Student: The target is a STAS/SEC14 domain-containing protein from Pontibacter, with this sequence: MKKELRNCDDEVYFTVETDAQNGWIRGCWYGIVPIEQIKSASLLYVDCLQRSPYTKILSDIRYLKSSFLDANDWLERVCLAPAVQAGLTSFAYLIPEDFTDKLAVEDFCRRAQGSFRVHIYDNEDDAVEWLKGCK

The starting binder is this nanobody: EVQLVESGGGLVQAGGFLRLSCELRGSTLSSSNMAWFRQAPGKEREFVAGMLGNIGLNEFVKGRFTISRDNAKSTVYLQMSSLKPEDTAIYFCARWRIDYSSSSGFVIDYWGRGTQVTVSS

Predicted structure:
């Protein structure tokens, strides 16, 4: 299963797909993504969790070119409990090596404490290894 | 033909409670995303609570309003407690979907006609 979200210029800003070989959901973010589009993509993560047997997310933000810090309050209020109810237990961020949005990721991790595990990696192999070790 | 039929509104004193109902006709509730919105006079329609499938989204009015569903009755509920005068509004049921095309990511497929909730001091 694979789904795409596109902006008004018909550019893909988010993709989500099930990775049956590894047993998780992979999301990929691209470009400048305004807060309303972050909300839509985050609900799509929850929808995918609800419709699949998987409890793990690999969230690839290596190509995201905007901050999501301002969306974190809404994500905490609206999406965290639903994500847990849908089965989420383990969430890995895959960040670029020159990552500049540390505040958004750290703030999200703080808000998610007690709901599900969030780990951050700048290397895909490390993120994959961690997710494979989660049960 | 899909129809959304709200009921349960009325006049209630501050501190009171109401349960709004929304019956979905002409479609299957268990496969539908549902929401409640409200609109006070002179204000824009605002999201109150929603369901993504069977999963409740958000307690917009934090701990006072709870959304639920009964698939056998094809009905979605909004349980409203500790009501305040600022909760006075027309409450609308809606069916929505994630928009996979280009614009906002969300589309309201159908709106109900609304039910009035009036909270007196």
């Amino acid at each position: 299963m694979k789904k795409e979200l596109r902006n008004c210029d018909d550019e893909v800003y988010f993709t989500v797909e099930t990775d049956a070989q590894n047993g998780w959901i992979r999301g990929c973010w691209y470009g400048i993504v305004p807060i309303e589009q972050i909300k839509s993509a985050s609900l799509l993560y929850v929808d995918c969790l609800q419709r699949s047997p998987y409890t793990k997310i690999l969230s690839d933000i290596r190509y995201l070119k905007s901050s999501f810090l301002d969306a974190n309050d809404w994500l905490e209020r609206v999406c965290l409990a639903p994500a847990v109810q849908a089965g989420l237990t383990s969430f890995a961020y895959l960040i670029p090596e020159d990552f500049t949005d540390k505040l958004a990721v750290e703030d999200f991790c703080r808000r998610a404490q007690g709901s599900f595990r969030v780990h951050i990696y700048d290397n895909e192999d490390d993120a994959v290894e961690w997710l494979k070790g989660c049960k | 033909e899909v129809q959304l039929v709200e009921s349960g509104g009325g006049l209630v004193q501050a501190g009171g409670f109401l349960r709004l109902s929304c019956e979905l006709r002409g479609s299957t509730l268990s496969s539908s995303n549902m929401a409640w919105f409200r609109q006070a006079p002179g204000k824009e329609r605002e999201f109150v609570a929603g369901m993504l499938g069977n999963i409740g989204l958000n307690e917009f009015v934090k701990g006072r309003f709870t959304i639920s569903r009964d698939n056998a009755k094809s009905t979605v509920y909004l349980q409203m407690s500790s009501l305040k005068p600022e909760d006075t509004a027309i409450y609308f049921c809606a069916r929505w979907r994630i928009d996979y095309s280009s614009s906002s990511g969300f589309v309201i497929d159908y709106w109900g006609r609304g039910t009035q909730v009036t909270v007196s001091s």

Tutor: Every structure and binding effect we discuss is predicted by computer, and none is measured.

Student: Numbering each chain sequentially, what do the binder edits L57D and S102A do?

Tutor: They are expected to hurt greatly, leaving no reliable binding pose. Leu57, in the binder's CDR2 loop, rests against the target's Leu43, Val78 and Pro82, while Ser102, in CDR3, makes little contact. Putting a charge on that hydrophobic patch is the likelier problem.

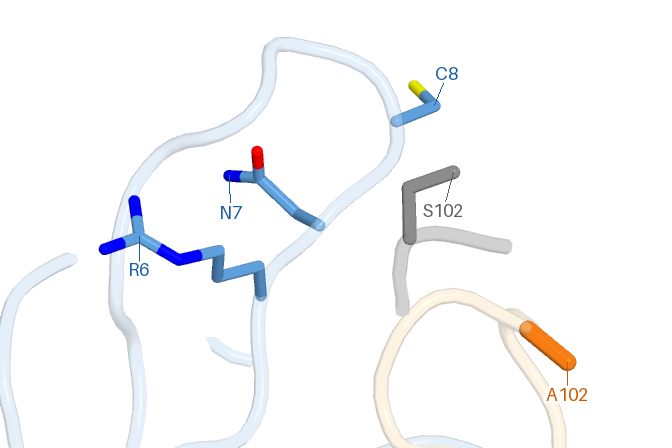
S102A near target Arg6, Asn7 and Cys8 on the earlier pose, with the old side chain gray, the new one orange and target residues blue. These views use one predicted model apiece and draw its polar contacts as dashes; only those that persist from model to model count as bonds in the text.

Student: What about S102N with S103Q?

Tutor: Expected binding hardly changes. Asn102 only grazes target Arg6. The longer Gln103 reaches target Cys8, and binder Ile98 picks up target Asp47, but these additions bring no clear benefit.

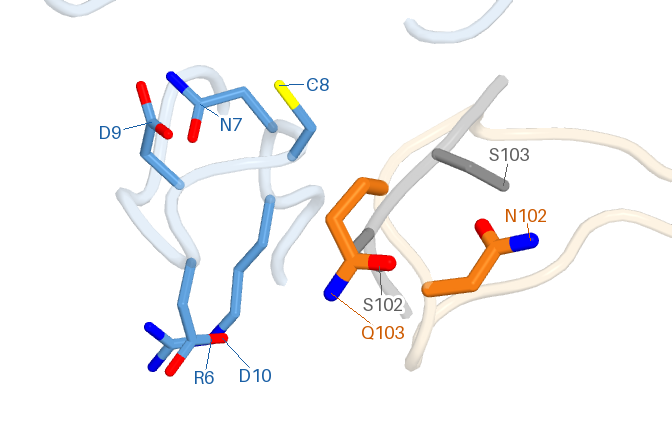
S102N and S103Q near target Arg6, Asn7 and Cys8.

Student: How does the round with L52F and S101D go?

Tutor: It is expected to hurt badly, and no convincing complex forms. Leu52 in CDR2 sits against target Val46 and Asp47, with a backbone hydrogen bond to Gln50. Ser101 in CDR3 scarcely meets target Arg6. A ring may not fit at 52, though either edit could be responsible.

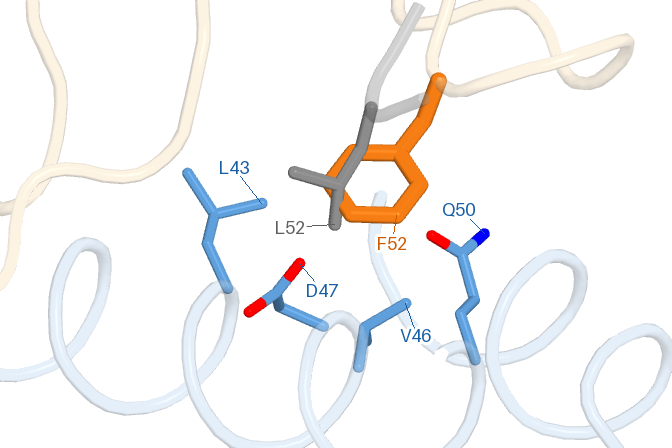
L52F near target Leu43, Val46, Asp47 and Gln50.

Student: And N58Y with S102Y?

Tutor: This pair is expected to neither help nor hurt. In CDR2, Asn58 leans on target Val78, whereas both new tyrosines merely skim the surface. A salt bridge appears between binder Glu59 and target Arg77, yet the starting design remains the running best.

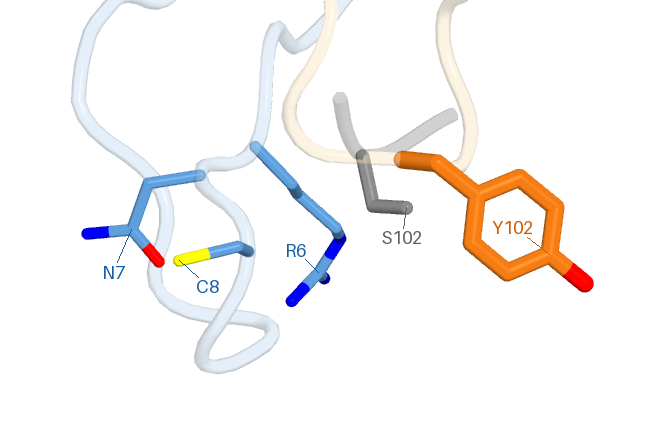
S102Y near target Arg6, Asn7 and Cys8.

Student: How do I55Y and N58W fare?

Tutor: They are expected to hurt severely, leaving the binder's placement uncertain. Ile55 in CDR2 nestles among target Gln50, Pro82, Gln85 and Ala86. Position 58 has just tolerated a ring, so crowding at 55 is plausible, although the larger tryptophan could also clash near target Val78.

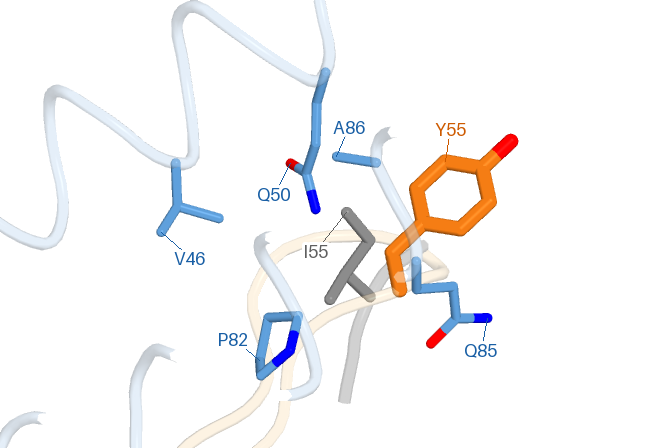
I55Y near target Gln50, Pro82, Gln85 and Ala86.

Student: What comes of L52Y and G105D?

Tutor: Predicted binding falls sharply, with no dependable pose. Tyrosine may be too bulky for leucine's place against target Val46 and Asp47. Replacing Gly105 in CDR3, which just brushes target Ser40, also adds charge and may restrict the loop.

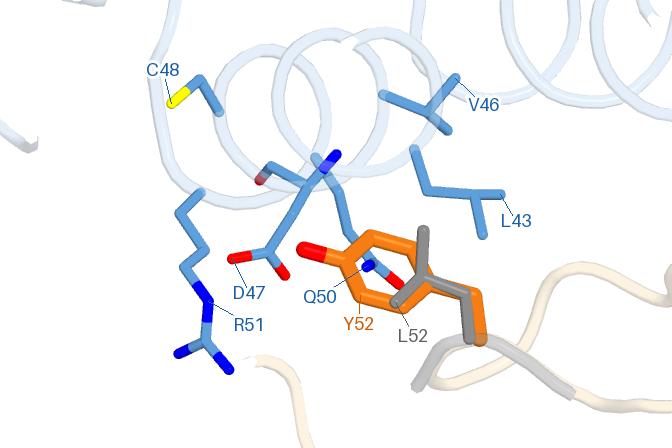
L52Y on the earlier pose, near target Val46, Asp47 and Gln50.

Student: What about I55R and Y100V?

Tutor: These are expected to hurt a great deal, and the binder finds no settled position. Arginine brings a long, charged chain to Ile55's largely nonpolar site. In CDR3, valine removes the tyrosine that hydrogen-bonds to target Lys3 and lies against Lys3, Leu5 and Leu44. Either could matter.

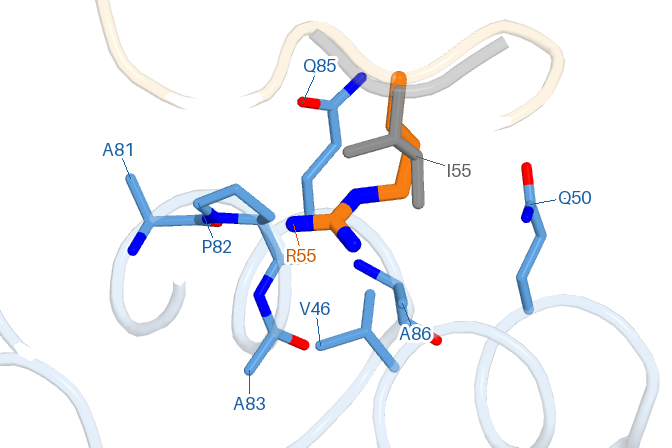
I55R on the earlier pose, near target Gln50, Pro82, Gln85 and Ala86.

Student: And Y100P with S104N?

Tutor: This pair is expected to help, and becomes the running best. Pro100 keeps target Leu5 and trades Lys3 and Leu44 for Tyr13. Asn104 loses serine's backbone hydrogen bond to target Ser40 and only grazes Glu36. These contacts do not explain the gain.

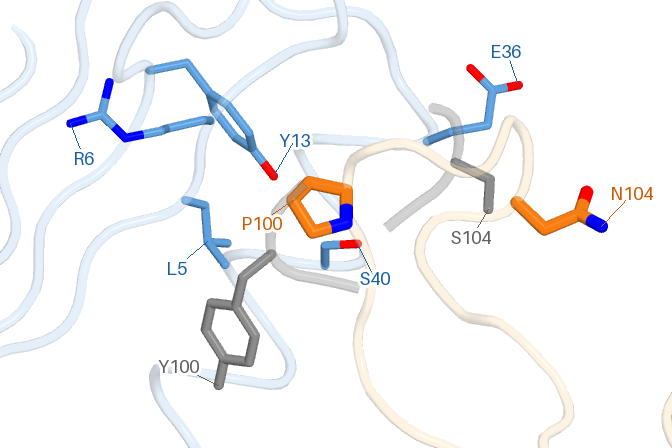
Y100P and S104N near target Leu5, Tyr13, Glu36 and Ser40, with the old binder laid onto the new pose.

Student: From there, what do L52W and D99E do?

Tutor: They are expected to hurt heavily, with no trustworthy pose. Asp99 in CDR3 hardly reaches target Ser40, and glutamate keeps its charge. Suspicion therefore falls on tryptophan, which probably overfills the space by target Val46 and Asp47.

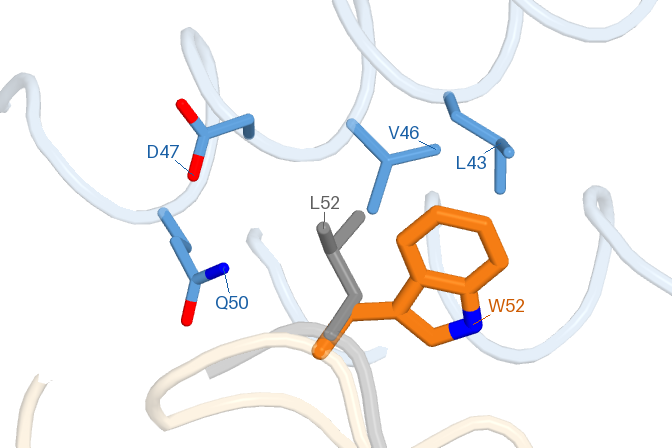
L52W on the earlier pose, near target Leu43, Val46, Asp47 and Gln50.

Student: How about L52F with N54R?

Tutor: A large loss of binding is expected, again without a credible complex. Asn54 in CDR2 only skims target Gln50 and Gln85, while Leu52 fits closely against target Val46 and Asp47, making the ring the likelier cause.

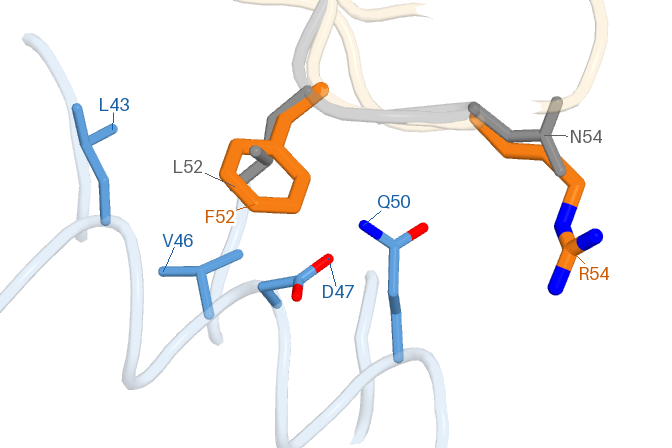
L52F and N54R on the earlier pose, near target Val46, Asp47 and Gln50.

Student: What happens with N54R and P100Y?

Tutor: They are expected to help, and both are carried forward. Arg54 makes a backbone hydrogen bond to target Gln50, and the restored Tyr100 spreads over target Lys3, Leu5, Val16 and Leu44, a mostly hydrophobic surface suited to a ring.

The pose also shifts. Binder Ser103 and Asn104 gain hydrogen bonds to target Tyr13 and Gln37 respectively, binder Gly105 loses one to target Ser40, and binder Ile98 trades target Leu43 for Asp47. Neither edit can take sole credit, but arginine is evidently tolerated at 54.

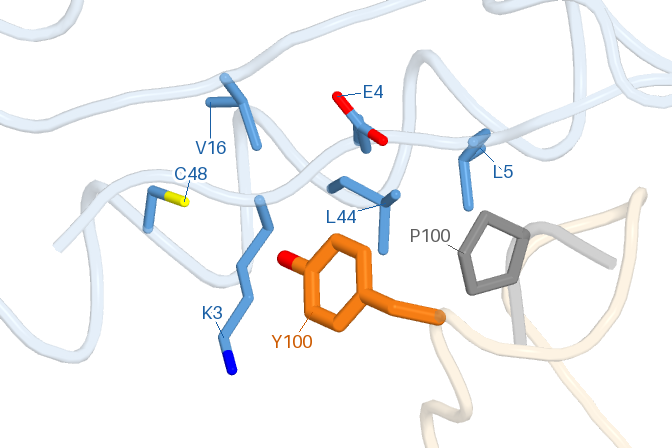
P100Y near target Lys3, Leu5, Val16 and Leu44, with the old binder laid onto the new pose.

Student: And L52F with R54K?

Tutor: That round is expected to hurt greatly, and no reliable pose emerges. Lysine keeps the charge at 54, where the bond to target Gln50 involves backbone. This again suggests that phenylalanine cannot take leucine's place against target Val46 and Asp47.

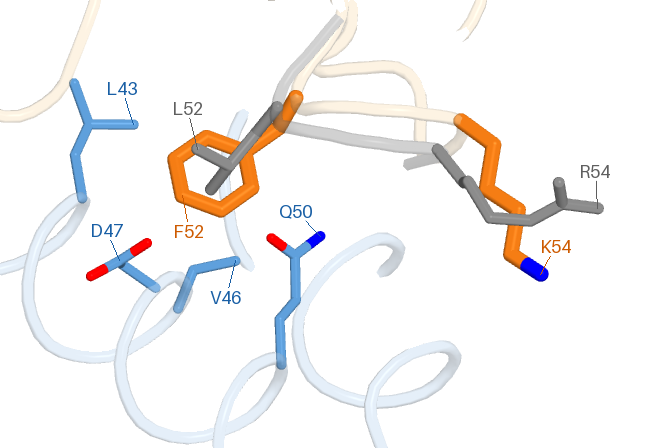
L52F and R54K near target Leu43, Val46, Asp47 and Gln50.

Student: What do E59Y and N104Y do?

Tutor: Together they are expected to help, giving a new running best. In CDR2, Tyr59 exchanges a salt bridge with target Arg77 for packing against Trp74 and Arg77. Tyr104 gives up a hydrogen bond to target Gln37 but lies along Glu36, Gln37 and Ser40, keeping the backbone bond to Ser40. Binder Ser103 now bonds to target Gln37. Broad rings may cover these helical surfaces better, though their separate contributions are unknown.

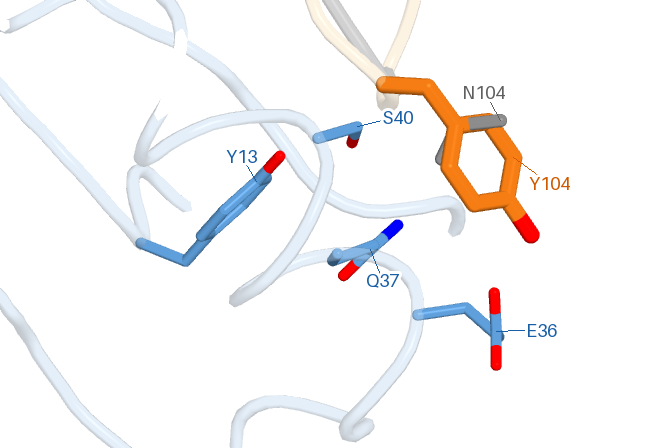
N104Y near target Tyr13, Glu36, Gln37 and Ser40.

Student: How do L57Y and Y100K fare?

Tutor: They are expected to hurt badly, and the binder sits differently. Tyr57 loses leucine's hold on target Leu43 and Pro82, only brushing Val84. Lys100 makes no lasting contact where tyrosine covered the patch around target Leu5. Both hydrophobic footholds appear disrupted.

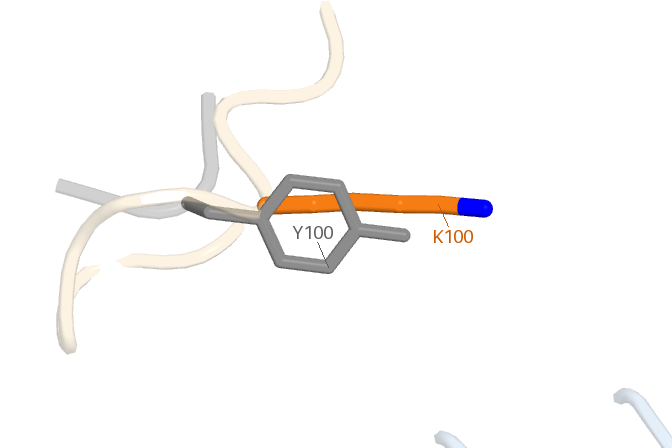
Y100K with the old binder laid onto the new pose and no target residue close enough to draw.

Student: What about Y100I and Y104S?

Tutor: Expected binding drops steeply. Ile100 keeps target Leu5 and adds a backbone hydrogen bond with Arg6, but loses Lys3, Val16 and Leu44. Ser104 scarcely reaches target Glu36, and binder Ser103 loses its bonds to target Tyr13 and Gln37. The smaller side chains probably leave CDR3 less well supported in this pose.

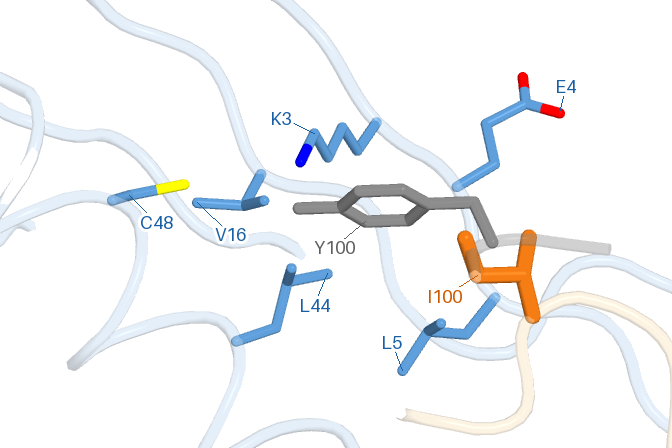
Y100I near target Lys3, Leu5, Val16 and Leu44.

Student: And L52I with G56F?

Tutor: No real change is expected, so the running best stays. Ile52 retains target Asp47 but loses Val46 and the bond to Gln50. Phe56 in CDR2, like the glycine before it, only skims the area around target Pro82. Isoleucine may be tolerated because it matches leucine's size.

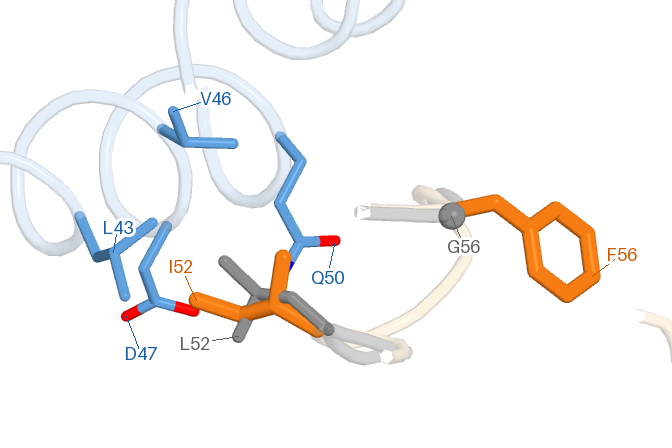
L52I and G56F near target Leu43, Val46, Asp47 and Gln50.

Student: What comes of I55L and L57G?

Tutor: They are expected to hurt severely, leaving no convincing complex. Glycine removes the side chain that covers target Leu43 and Pro82, while leucine changes the shape presented to target Pro82, Gln85 and Ala86. The lost side chain seems the bigger disturbance, but neither edit is tested alone.

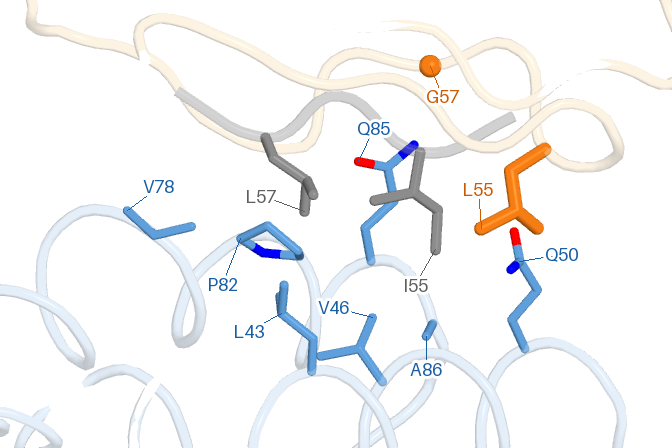
I55L and L57G on the earlier pose, near target Leu43, Pro82, Gln85 and Ala86.

Student: How about L52I with N58D?

Tutor: This pair is expected to hurt, though less drastically. Ile52 meets target Leu43 and Asp47, again losing Val46 and Gln50. Asp58, like asparagine, only grazes target Arg77 and Val78. Since L52I is neutral alongside G56F, the new charge may be responsible, but the contacts do not show why.

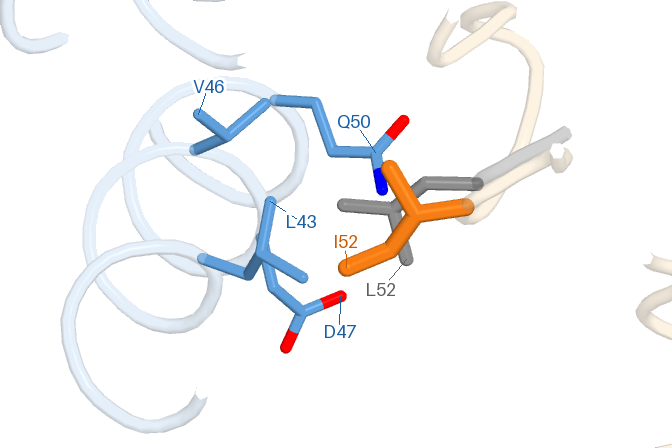
L52I near target Leu43, Val46, Asp47 and Gln50.

Student: Which design is best overall?

Tutor: The one carrying N54R, E59Y and S104Y relative to the start, with Tyr100 restored. It is predicted to bind far better than the starting nanobody, with moderate confidence in the modelled interface. Its sequence is: EVQLVESGGGLVQAGGFLRLSCELRGSTLSSSNMAWFRQAPGKEREFVAGMLGRIGLNYFVKGRFTISRDNAKSTVYLQMSSLKPEDTAIYFCARWRIDYSSSYGFVIDYWGRGTQVTVSS

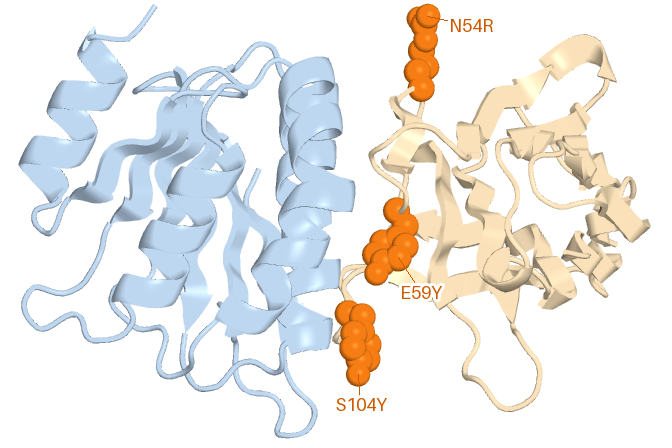
The final complex, with the target pale blue, the binder pale orange and side chains that differ from the start as orange spheres.

Student: So what does this target want from a binder?

Tutor: The predictions favor medium-sized aliphatic side chains in CDR2: Leu52 against target Val46 and Asp47, Ile55 by target Pro82 and Ala86, and Leu57 on target Leu43 and Pro82. Around them they favor tyrosines, at 59 against target Trp74 and Arg77, at 100 over the target's Leu5 patch, and at 104 along target Glu36, Gln37 and Ser40. Binder Val61, Ile98 and Phe106 add nonpolar packing, and Ser103 supplies hydrogen bonds.

They argue against rings at 52, 55 or 57, charge at 55 or 57, removing the side chain at 57, and shrinking Tyr100 and Tyr104 together. Because every round pairs edits, these preferences for individual positions remain inferences.